The target is the high-potential iron-sulfur protein from Pseudomonadota.

Target sequence: MKPSRRIWLKNVAAGLAAAPWLARSAFAQAKASKEAMKYQDQPKDGQRCDTCTQFDPGAKPGAQGTCKVVDGPISPSGWCIAYVKKS

Starting nanobody binder, numbered sequentially like the target: QVQLVESGGGLVQAGGSLRLSCTASGRTFDLDLYAWFRQAPGKEREFLATVDVSEGTAYYMDSVKGRFTISRDKGKNTVYLQMDSLKPEDTAVYYCTAPESEDSRPDYWGQGTQVTVSS

Folding the sequences together gives this model.
Amino acid sequence: MKPSRRIWLKNVAAGLAAAPWLARSAFAQAKASKEAMKYQDQPKDGQRCDTCTQFDPGAKPGAQGTCKVVDGPISPSGWCIAYVKKS
Amino acid sequence: QVQLVESGGGLVQAGGSLRLSCTASGRTFDLDLYAWFRQAPGKEREFLATVDVSEGTAYYMDSVKGRFTISRDKGKNTVYLQMDSLKPEDTAVYYCTAPESEDSRPDYWGQGTQVTVSS
Repeated sequence: MKPSRRIWLKNVAAGLAAAPWLARSAFAQAKASKEAMKYQDQPKDGQRCDTCTQFDPGAKPGAQGTCKVVDGPISPSGWCIAYVKKS
Repeated sequence: QVQLVESGGGLVQAGGSLRLSCTASGRTFDLDLYAWFRQAPGKEREFLATVDVSEGTAYYMDSVKGRFTISRDKGKNTVYLQMDSLKPEDTAVYYCTAPESEDSRPDYWGQGTQVTVSS
């Protein structure tokens, strides 16, 4: 009696190689200088870093944080030309 | 006072290219810094890229780096945005701005130009 077609159904688990390339090599861009982005420590027309989508706050309210675009410590009351208001 | 005028928008198929222009007039010899933004319907305005025309340096956000290129025409006070490999996600109104370097001065903005990328 021939083995029927059922024998091969358990072999669908193709090797699931977590290739190193799926680890997403850092595509991080070097950040821009404060001078190049016209960074300032004061708001501009009511725009400020702590209302910007690109600002990452520091440990305490009012502390300097970081920005996804501008290099260095960033005042939460600052501004630069890359400002984008949070919705 | 400075006026900015964007042009070059239109309808393009995915994978296509467009070249936007931003022409400045008025006291334009003072302007060294230009930036491009876009806004899709119902979305937040997005910063794309900036150029310092005096230094000839540019910075691009990762979403457009390698596809968009800023260039300039010194003789016409014109900054360009070359947009290649366009995607439907690039559909937006595109704005040119010339941020004033002093914090007490208003930024100059154009009215925008529509770019529509069809699949």

Every structure and every effect on binding described here is a computed prediction, not a measurement.

## Mutant 1: Pro99→Val

Pro99, in the binder's CDR3, rests against target Ile81. With valine there, the design ranks higher than the start and becomes the reference. Val99 keeps Ile81 and adds target Trp79, while binder Asp32 gains a salt bridge to target Lys38. A branched nonpolar side chain probably fits this hydrophobic patch better.

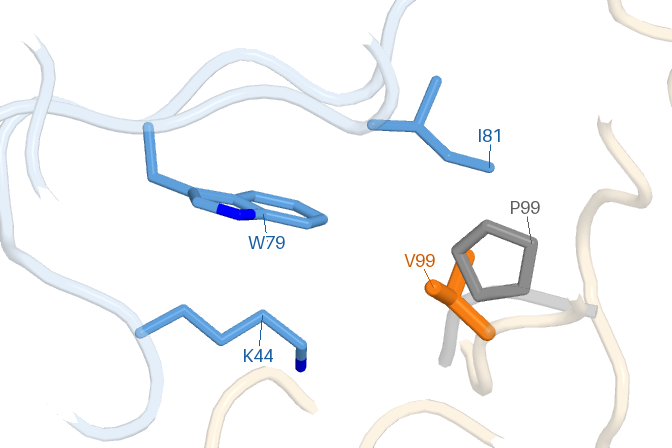
Pro99→Val near target Lys44, Trp79 and Ile81, with the old side chain gray, the new one orange and target residues blue. In every panel, a dashed line is a polar contact in that particular model; the description keeps to bonds found in a majority of the models.

## Mutant 2: Ala35→Ile

Ala35, in CDR1, also touches target Ile81. Isoleucine is predicted to impair binding, so alanine stays. Ile35 finds no new partner, and the binder loses contacts with target Lys38, Gln40 and Lys44, including the Asp32 salt bridge. The extra bulk may push neighboring loops out of place.

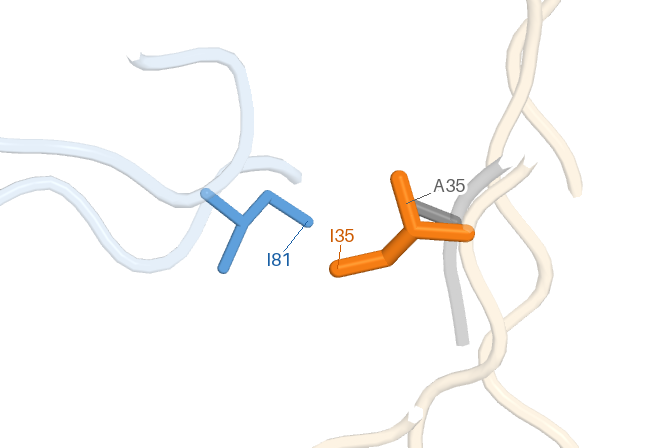
Ala35→Ile beside target Ile81.

## Mutant 3: Pro106→Val

Pro106, in CDR3, only grazes target Asp45. The valine mutant ranks lower and is dropped. Val106 just brushes target Lys44; binder Ser104 gains hydrogen bonds to target Gln40 and Lys44, while binder Asp103 leaves Gln40. Proline's value may lie in stiffening the loop.

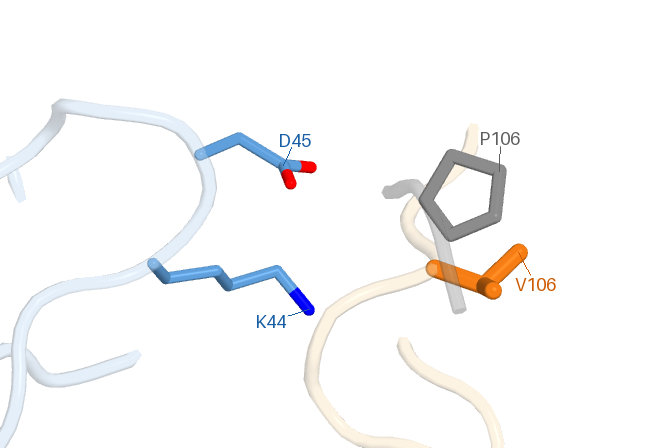
Pro106→Val with target Lys44 and Asp45.

## Mutant 4: Asp107→Gln

Asp107, in CDR3, lies against target Lys44, its salt-bridge partner in the starting design. Glutamine is predicted to improve binding greatly, and this mutant becomes the reference. Gln107 contacts target Trp79 instead. Its additional methylene plausibly provides the reach to lie against the indole ring.

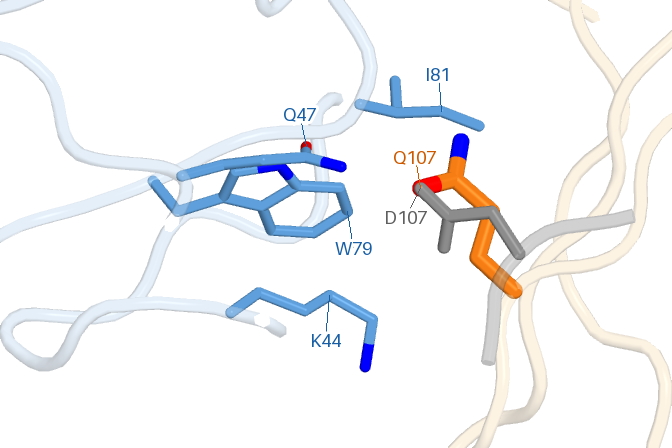
Asp107→Gln among target Lys44, Gln47, Trp79 and Ile81.

## Mutant 5: Tyr59→Glu

Tyr59, in CDR2, hydrogen-bonds to target Gln29 and the Ala30 backbone, and covers target Lys31, Ala32 and Val69. Glutamate leaves the ranking about level, and the reference stands. Glu59 keeps only Ala32 and adds target Ala36 and Met37. Elsewhere, binder Val99 gains target Lys44, while contacts with target Val84 and Trp79 lapse. The tyrosine's hydrogen bonds appear dispensable.

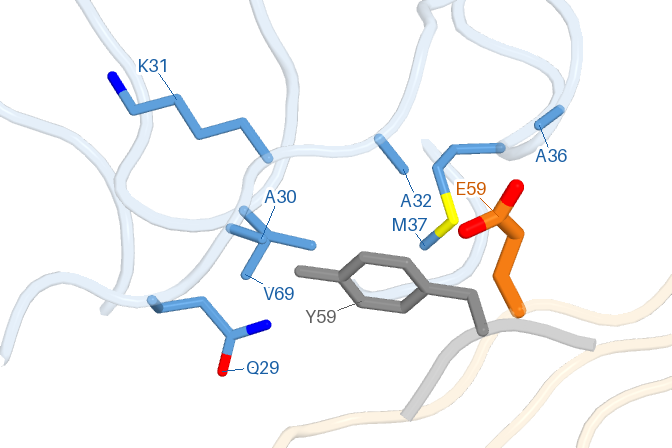
Tyr59→Glu with target Gln29 to Ala32, Ala36, Met37 and Val69.

## Mutant 6: Tyr59→Gln

The same tyrosine, spanning target Gln29 to Ala32 and Val69, now becomes glutamine. This mutant ranks lower and is set aside. Gln59 touches target Ala32 and Ala36, while binder Val99 loses target Lys38 and binder Gln107 loses target Trp79. Unlike glutamate, it misses target Met37, which may matter, though the contacts do not settle why such similar residues differ.

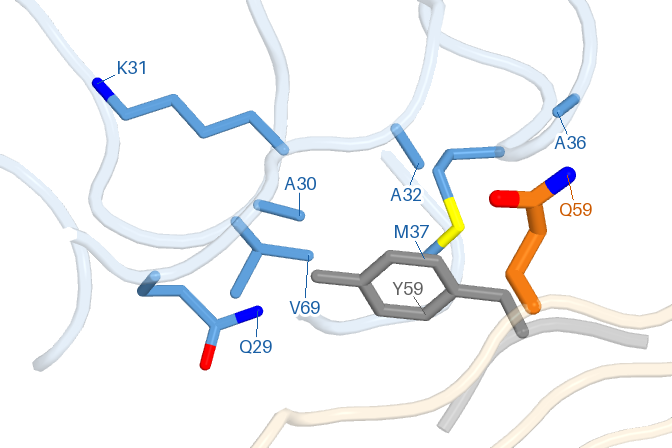
Tyr59→Gln with target Gln29 to Ala32, Ala36, Met37 and Val69.

## Mutant 7: Val99→Thr

In the current reference, CDR3's Val99 sits against target Lys38 and Ile81. Threonine is predicted to impair binding, so valine remains. Thr99 trades both partners for target Lys44, binder Leu33 and Thr50 lose target Met37, and binder Asp52 gains a salt bridge to Lys38. Since threonine nearly matches valine in shape, its hydroxyl is the likely misfit on this nonpolar patch.

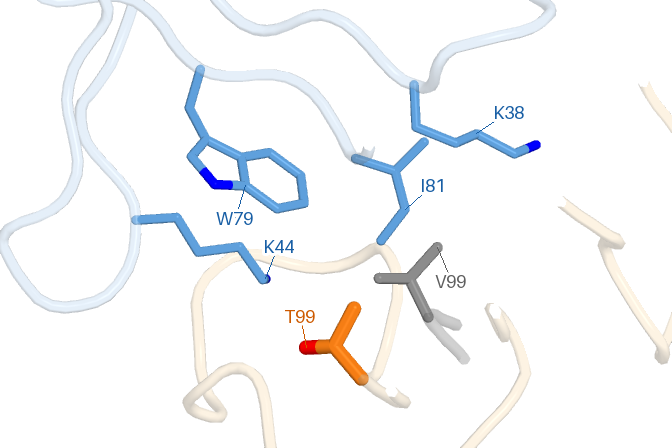
Val99→Thr among target Lys38, Lys44, Trp79 and Ile81.

## Mutant 8: Pro106→Asp

CDR3's Pro106 now makes only glancing contact with target Lys44. With aspartate the design ranks lower, and proline is kept. Asp106 is just as marginal and forms no salt bridge with the lysine. That both nonpolar and charged replacements lose ground suggests a backbone role for proline.

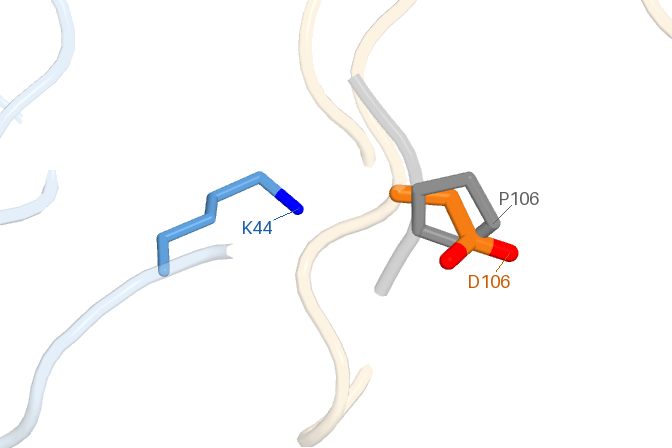
Pro106→Asp near target Lys44.

## Mutant 9: Tyr59→Leu

Leucine replaces the CDR2 tyrosine that contacts target Gln29 to Ala32 and Val69. Predicted binding is essentially unchanged, and tyrosine stays. Leu59 touches target Ala32 and Met37, binder Val99 gains target Lys44, and binder Gln107 hydrogen-bonds to target Gln47. Both tolerated replacements reach Met37, which may offset the contacts given up.

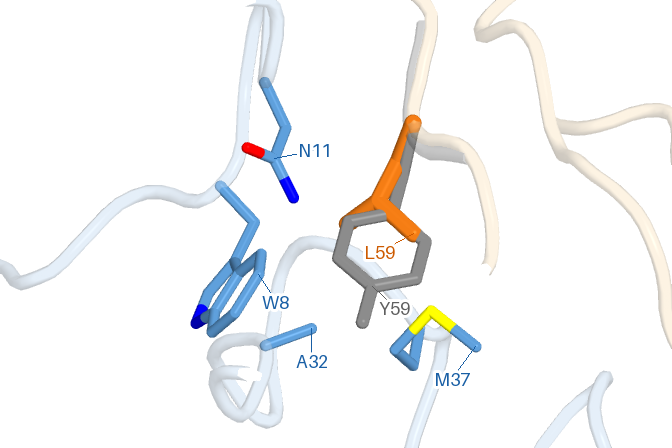
Tyr59→Leu, with the old binder laid onto the new pose and target Trp8, Asn11, Ala32 and Met37 drawn.

## Mutant 10: Leu33→Val

Leu33, in CDR1, contacts target Met37, Lys38 and Ile81. The valine mutant ranks higher and takes over as the reference. Val33 retains Lys38 and Ile81 but gives up Met37. No added contact explains the gain; a shorter side chain may simply let the surfaces settle together more comfortably.

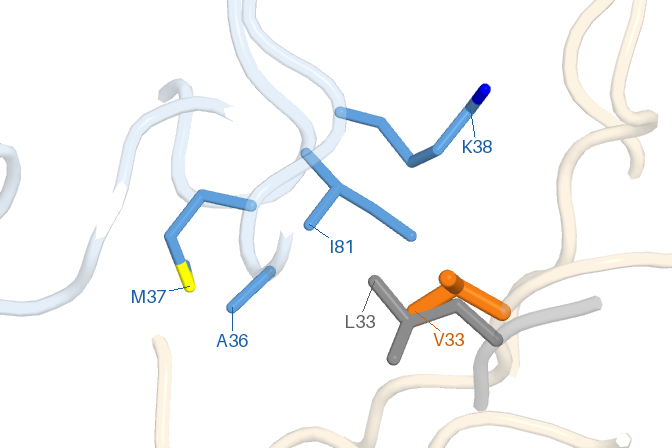
Leu33→Val with target Ala36, Met37, Lys38 and Ile81.

## Mutant 11: Asp103→Pro

Asp103, in CDR3, touches target Gln40 and makes a backbone hydrogen bond with target Lys44. Proline ranks about the same and is not adopted. Pro103 loses Gln40 but preserves the hydrogen bond, suggesting that the main chain matters more here than the side chain.

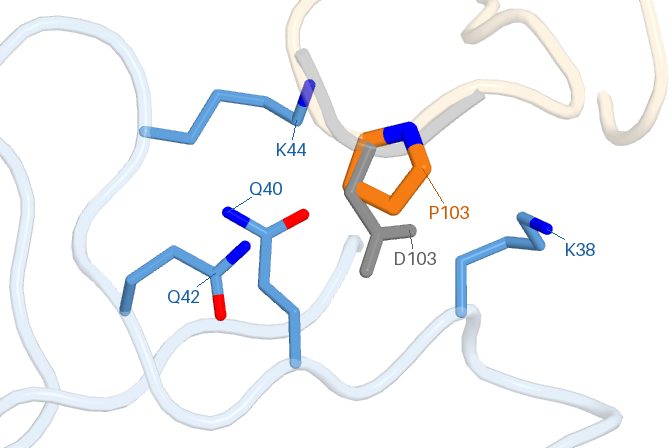
Asp103→Pro near target Lys38, Gln40, Gln42 and Lys44.

## Mutant 12: Thr50→Trp

Thr50, in CDR2, rests on target Met37. Tryptophan is predicted to impair binding severely and is discarded. Trp50 hydrogen-bonds to the target's Ala36 backbone and reaches target Lys38 and Ile81, but the binder shifts position. Its Asp32 and Val33 both lose Lys38, which pairs with binder Asp52 instead. The indole is probably too large for the original fit.

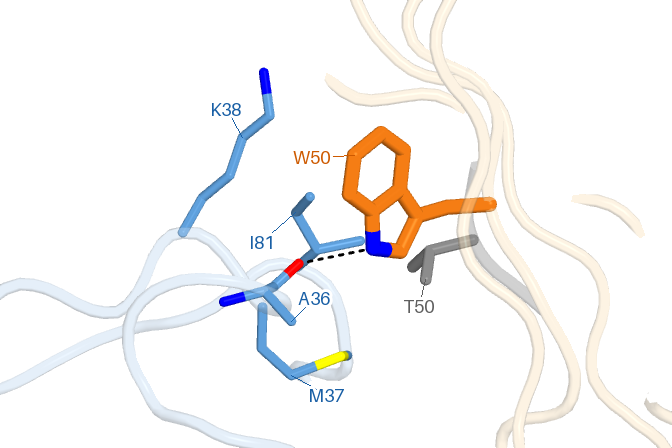
Thr50→Trp with target Ala36, Met37, Lys38 and Ile81.

## Mutant 13: Arg105→Glu

Arg105, in CDR3, makes a backbone hydrogen bond with target Lys44. Reversing its charge has little effect on the ranking, so the reference holds. Glu105 makes the same bond, and neither side chain appears to contribute much to the interface.

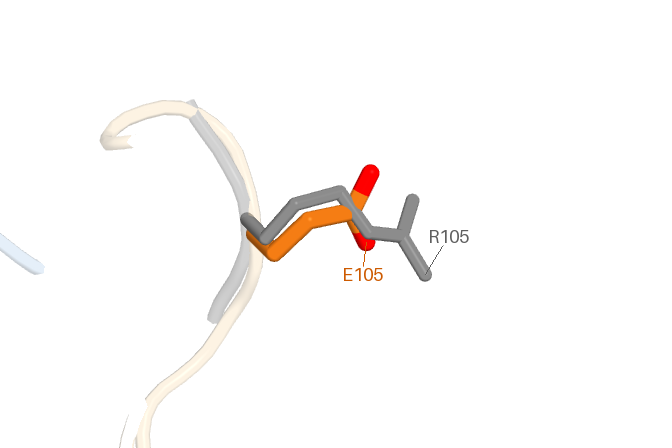
Arg105→Glu, with no target residue close enough to draw.

## Mutant 14: Gln107→Glu

CDR3's Gln107 lies against target Trp79 and has a backbone hydrogen bond with target Asp45. The glutamate mutant ranks level with the reference, which keeps glutamine. Glu107 preserves both interactions, touches target Lys44 and hydrogen-bonds to target Gln47, but brings its charge near the acidic Asp45. These effects may cancel. The earlier gain over aspartate therefore seems to come from length more than from removing a charge.

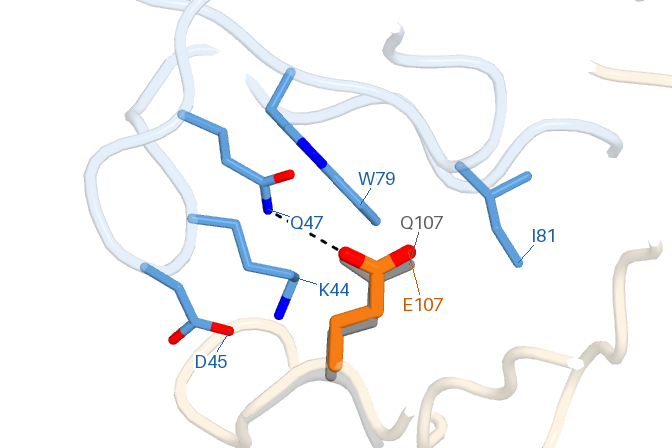
Gln107→Glu among target Lys44, Asp45, Gln47, Trp79 and Ile81.

## Mutant 15: Asp32→Asn

Asp32, in CDR1, lies against target Lys38 and forms a salt bridge with it. Asparagine makes no appreciable difference to predicted binding and is not carried forward. Asn32 still touches the lysine, while binder Asp103 picks up the salt bridge, perhaps compensating for the lost charge.

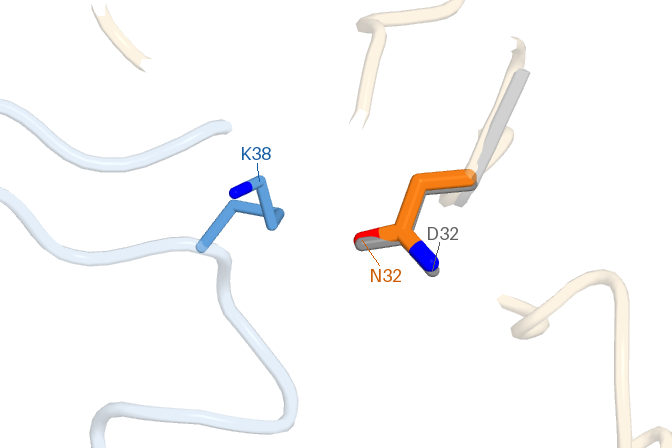
Asp32→Asn beside target Lys38.

## Mutant 16: Glu100→Tyr

Glu100, in CDR3, scarcely reaches target Lys38. With tyrosine the ranking holds steady, and the reference is unchanged. Tyr100 is equally peripheral, so the ring apparently finds no surface to use.

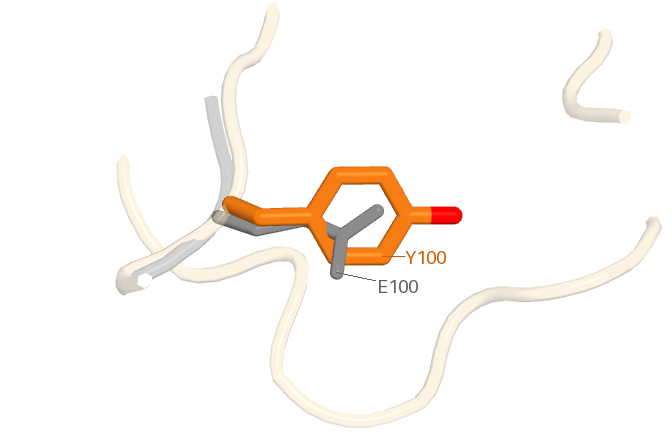
Glu100→Tyr, with no target residue close enough to draw.

## Mutant 17: Thr97→Ile

Thr97, at the base of CDR3, touches target Ile81. The isoleucine mutant ranks far lower and is dropped. Ile97 keeps that contact, but the binder's Val99, Ser101 and Asp103 lose target Trp79, Lys38 and Gln40, respectively. Binder Glu55 also comes close to the like-charged target Glu35. As at binder position 35, added bulk against Ile81 seems to unseat CDR3.

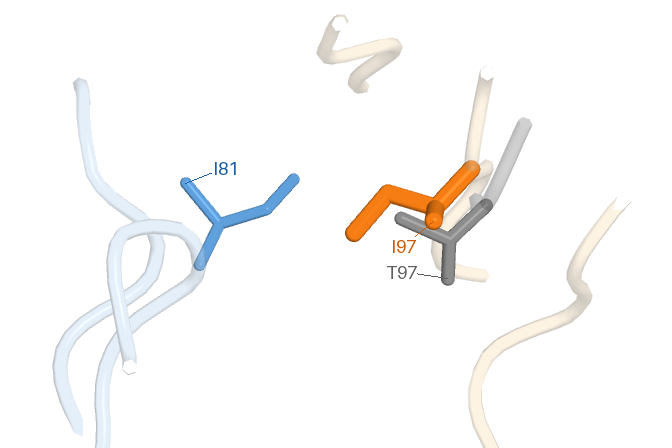
Thr97→Ile beside target Ile81.

## Mutant 18: Ser101→Ile

Ser101, in CDR3, makes a backbone hydrogen bond with target Lys38. Isoleucine is predicted to impair binding sharply, so serine stays. Ile101 touches Lys38 and target Trp79 but lacks that bond. The Lys38 salt bridge passes from binder Asp32 to Asp52, and binder Glu44 loses its hydrogen bond to target Ser87. The branched side chain likely prevents the loop's close approach.

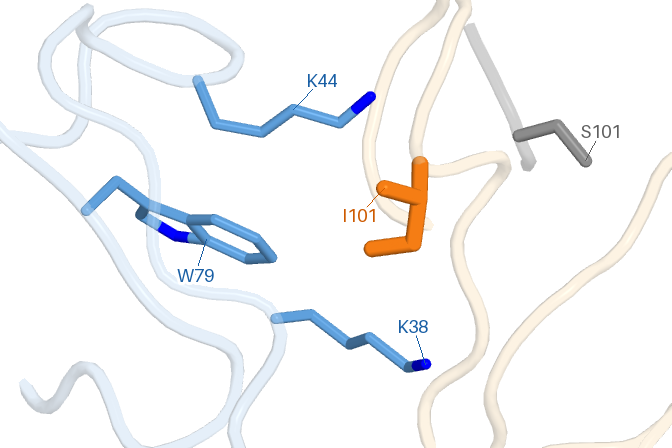
Ser101→Ile, with the old binder laid onto the new pose and target Lys38, Lys44 and Trp79 drawn.

## Mutant 19: Asp32→Phe

Phenylalanine replaces the CDR1 aspartate that pairs with target Lys38. The design ranks far lower, and aspartate is retained. Phe32 still touches the lysine, without a salt bridge. Because asparagine is tolerated, the lost charge alone is an unlikely explanation. The ring's bulk, its lack of polarity or the absence of a substitute salt bridge may contribute.

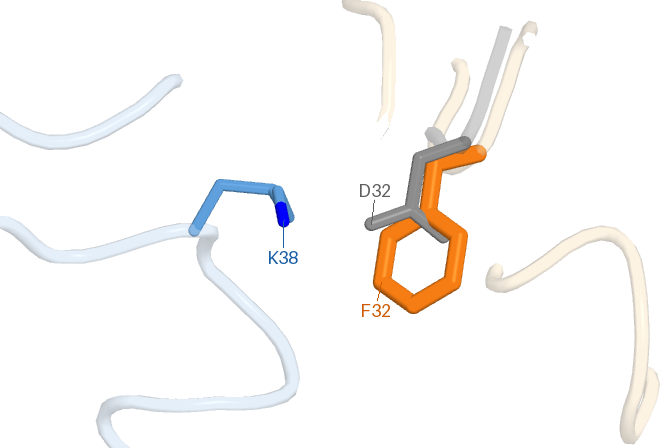
Asp32→Phe beside target Lys38.

## What this target wants

The best design carries Leu33→Val, Pro99→Val and Asp107→Gln. It ranks far higher than the start, and its interface is predicted with confidence.

Final sequence: QVQLVESGGGLVQAGGSLRLSCTASGRTFDLDVYAWFRQAPGKEREFLATVDVSEGTAYYMDSVKGRFTISRDKGKNTVYLQMDSLKPEDTAVYYCTAVESEDSRPQYWGQGTQVTVSS

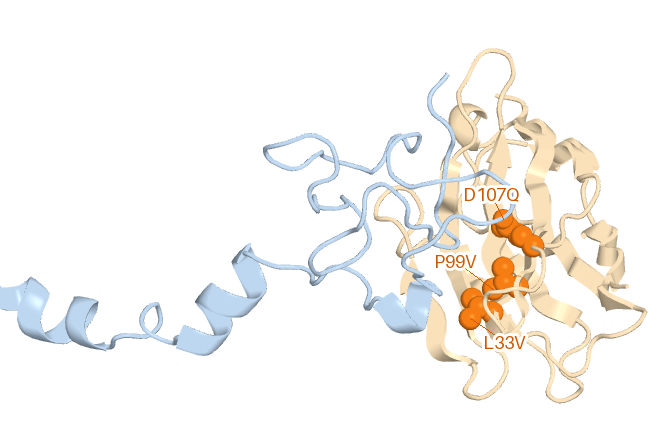
The whole final complex, with the target pale blue, the binder pale orange and side chains that differ from the start as orange spheres.

The predictions favor compact side chains around target Ile81 and Trp79: valine at binder positions 33 and 99, with Ala35 and Thr97 kept small. Position 99 does better with a nonpolar side chain than with threonine, and position 107 benefits from glutamine or glutamate, long enough to reach Trp79.

Target Lys38 is best met by a small polar residue at binder position 32 and the backbone hydrogen bond of Ser101. Binder residues 103 and 105 hold target Lys44 through backbone hydrogen bonds, and Pro106 is worth keeping, probably for loop shape. Binder Thr50 covers target Met37. Framework residues Phe37, Glu44, Phe47 and Met61 extend the interface to target Val69, Ala82, Val84 and Ser87, though their importance is untested.

Binder positions 100, 103 and 105 tolerate the edits tried, and position 59 accepts leucine or glutamate but does worse with glutamine. Above all, the predictions argue against added bulk at binder positions 32, 35, 50, 97 and 101, where even new contacts fail to repay what is lost.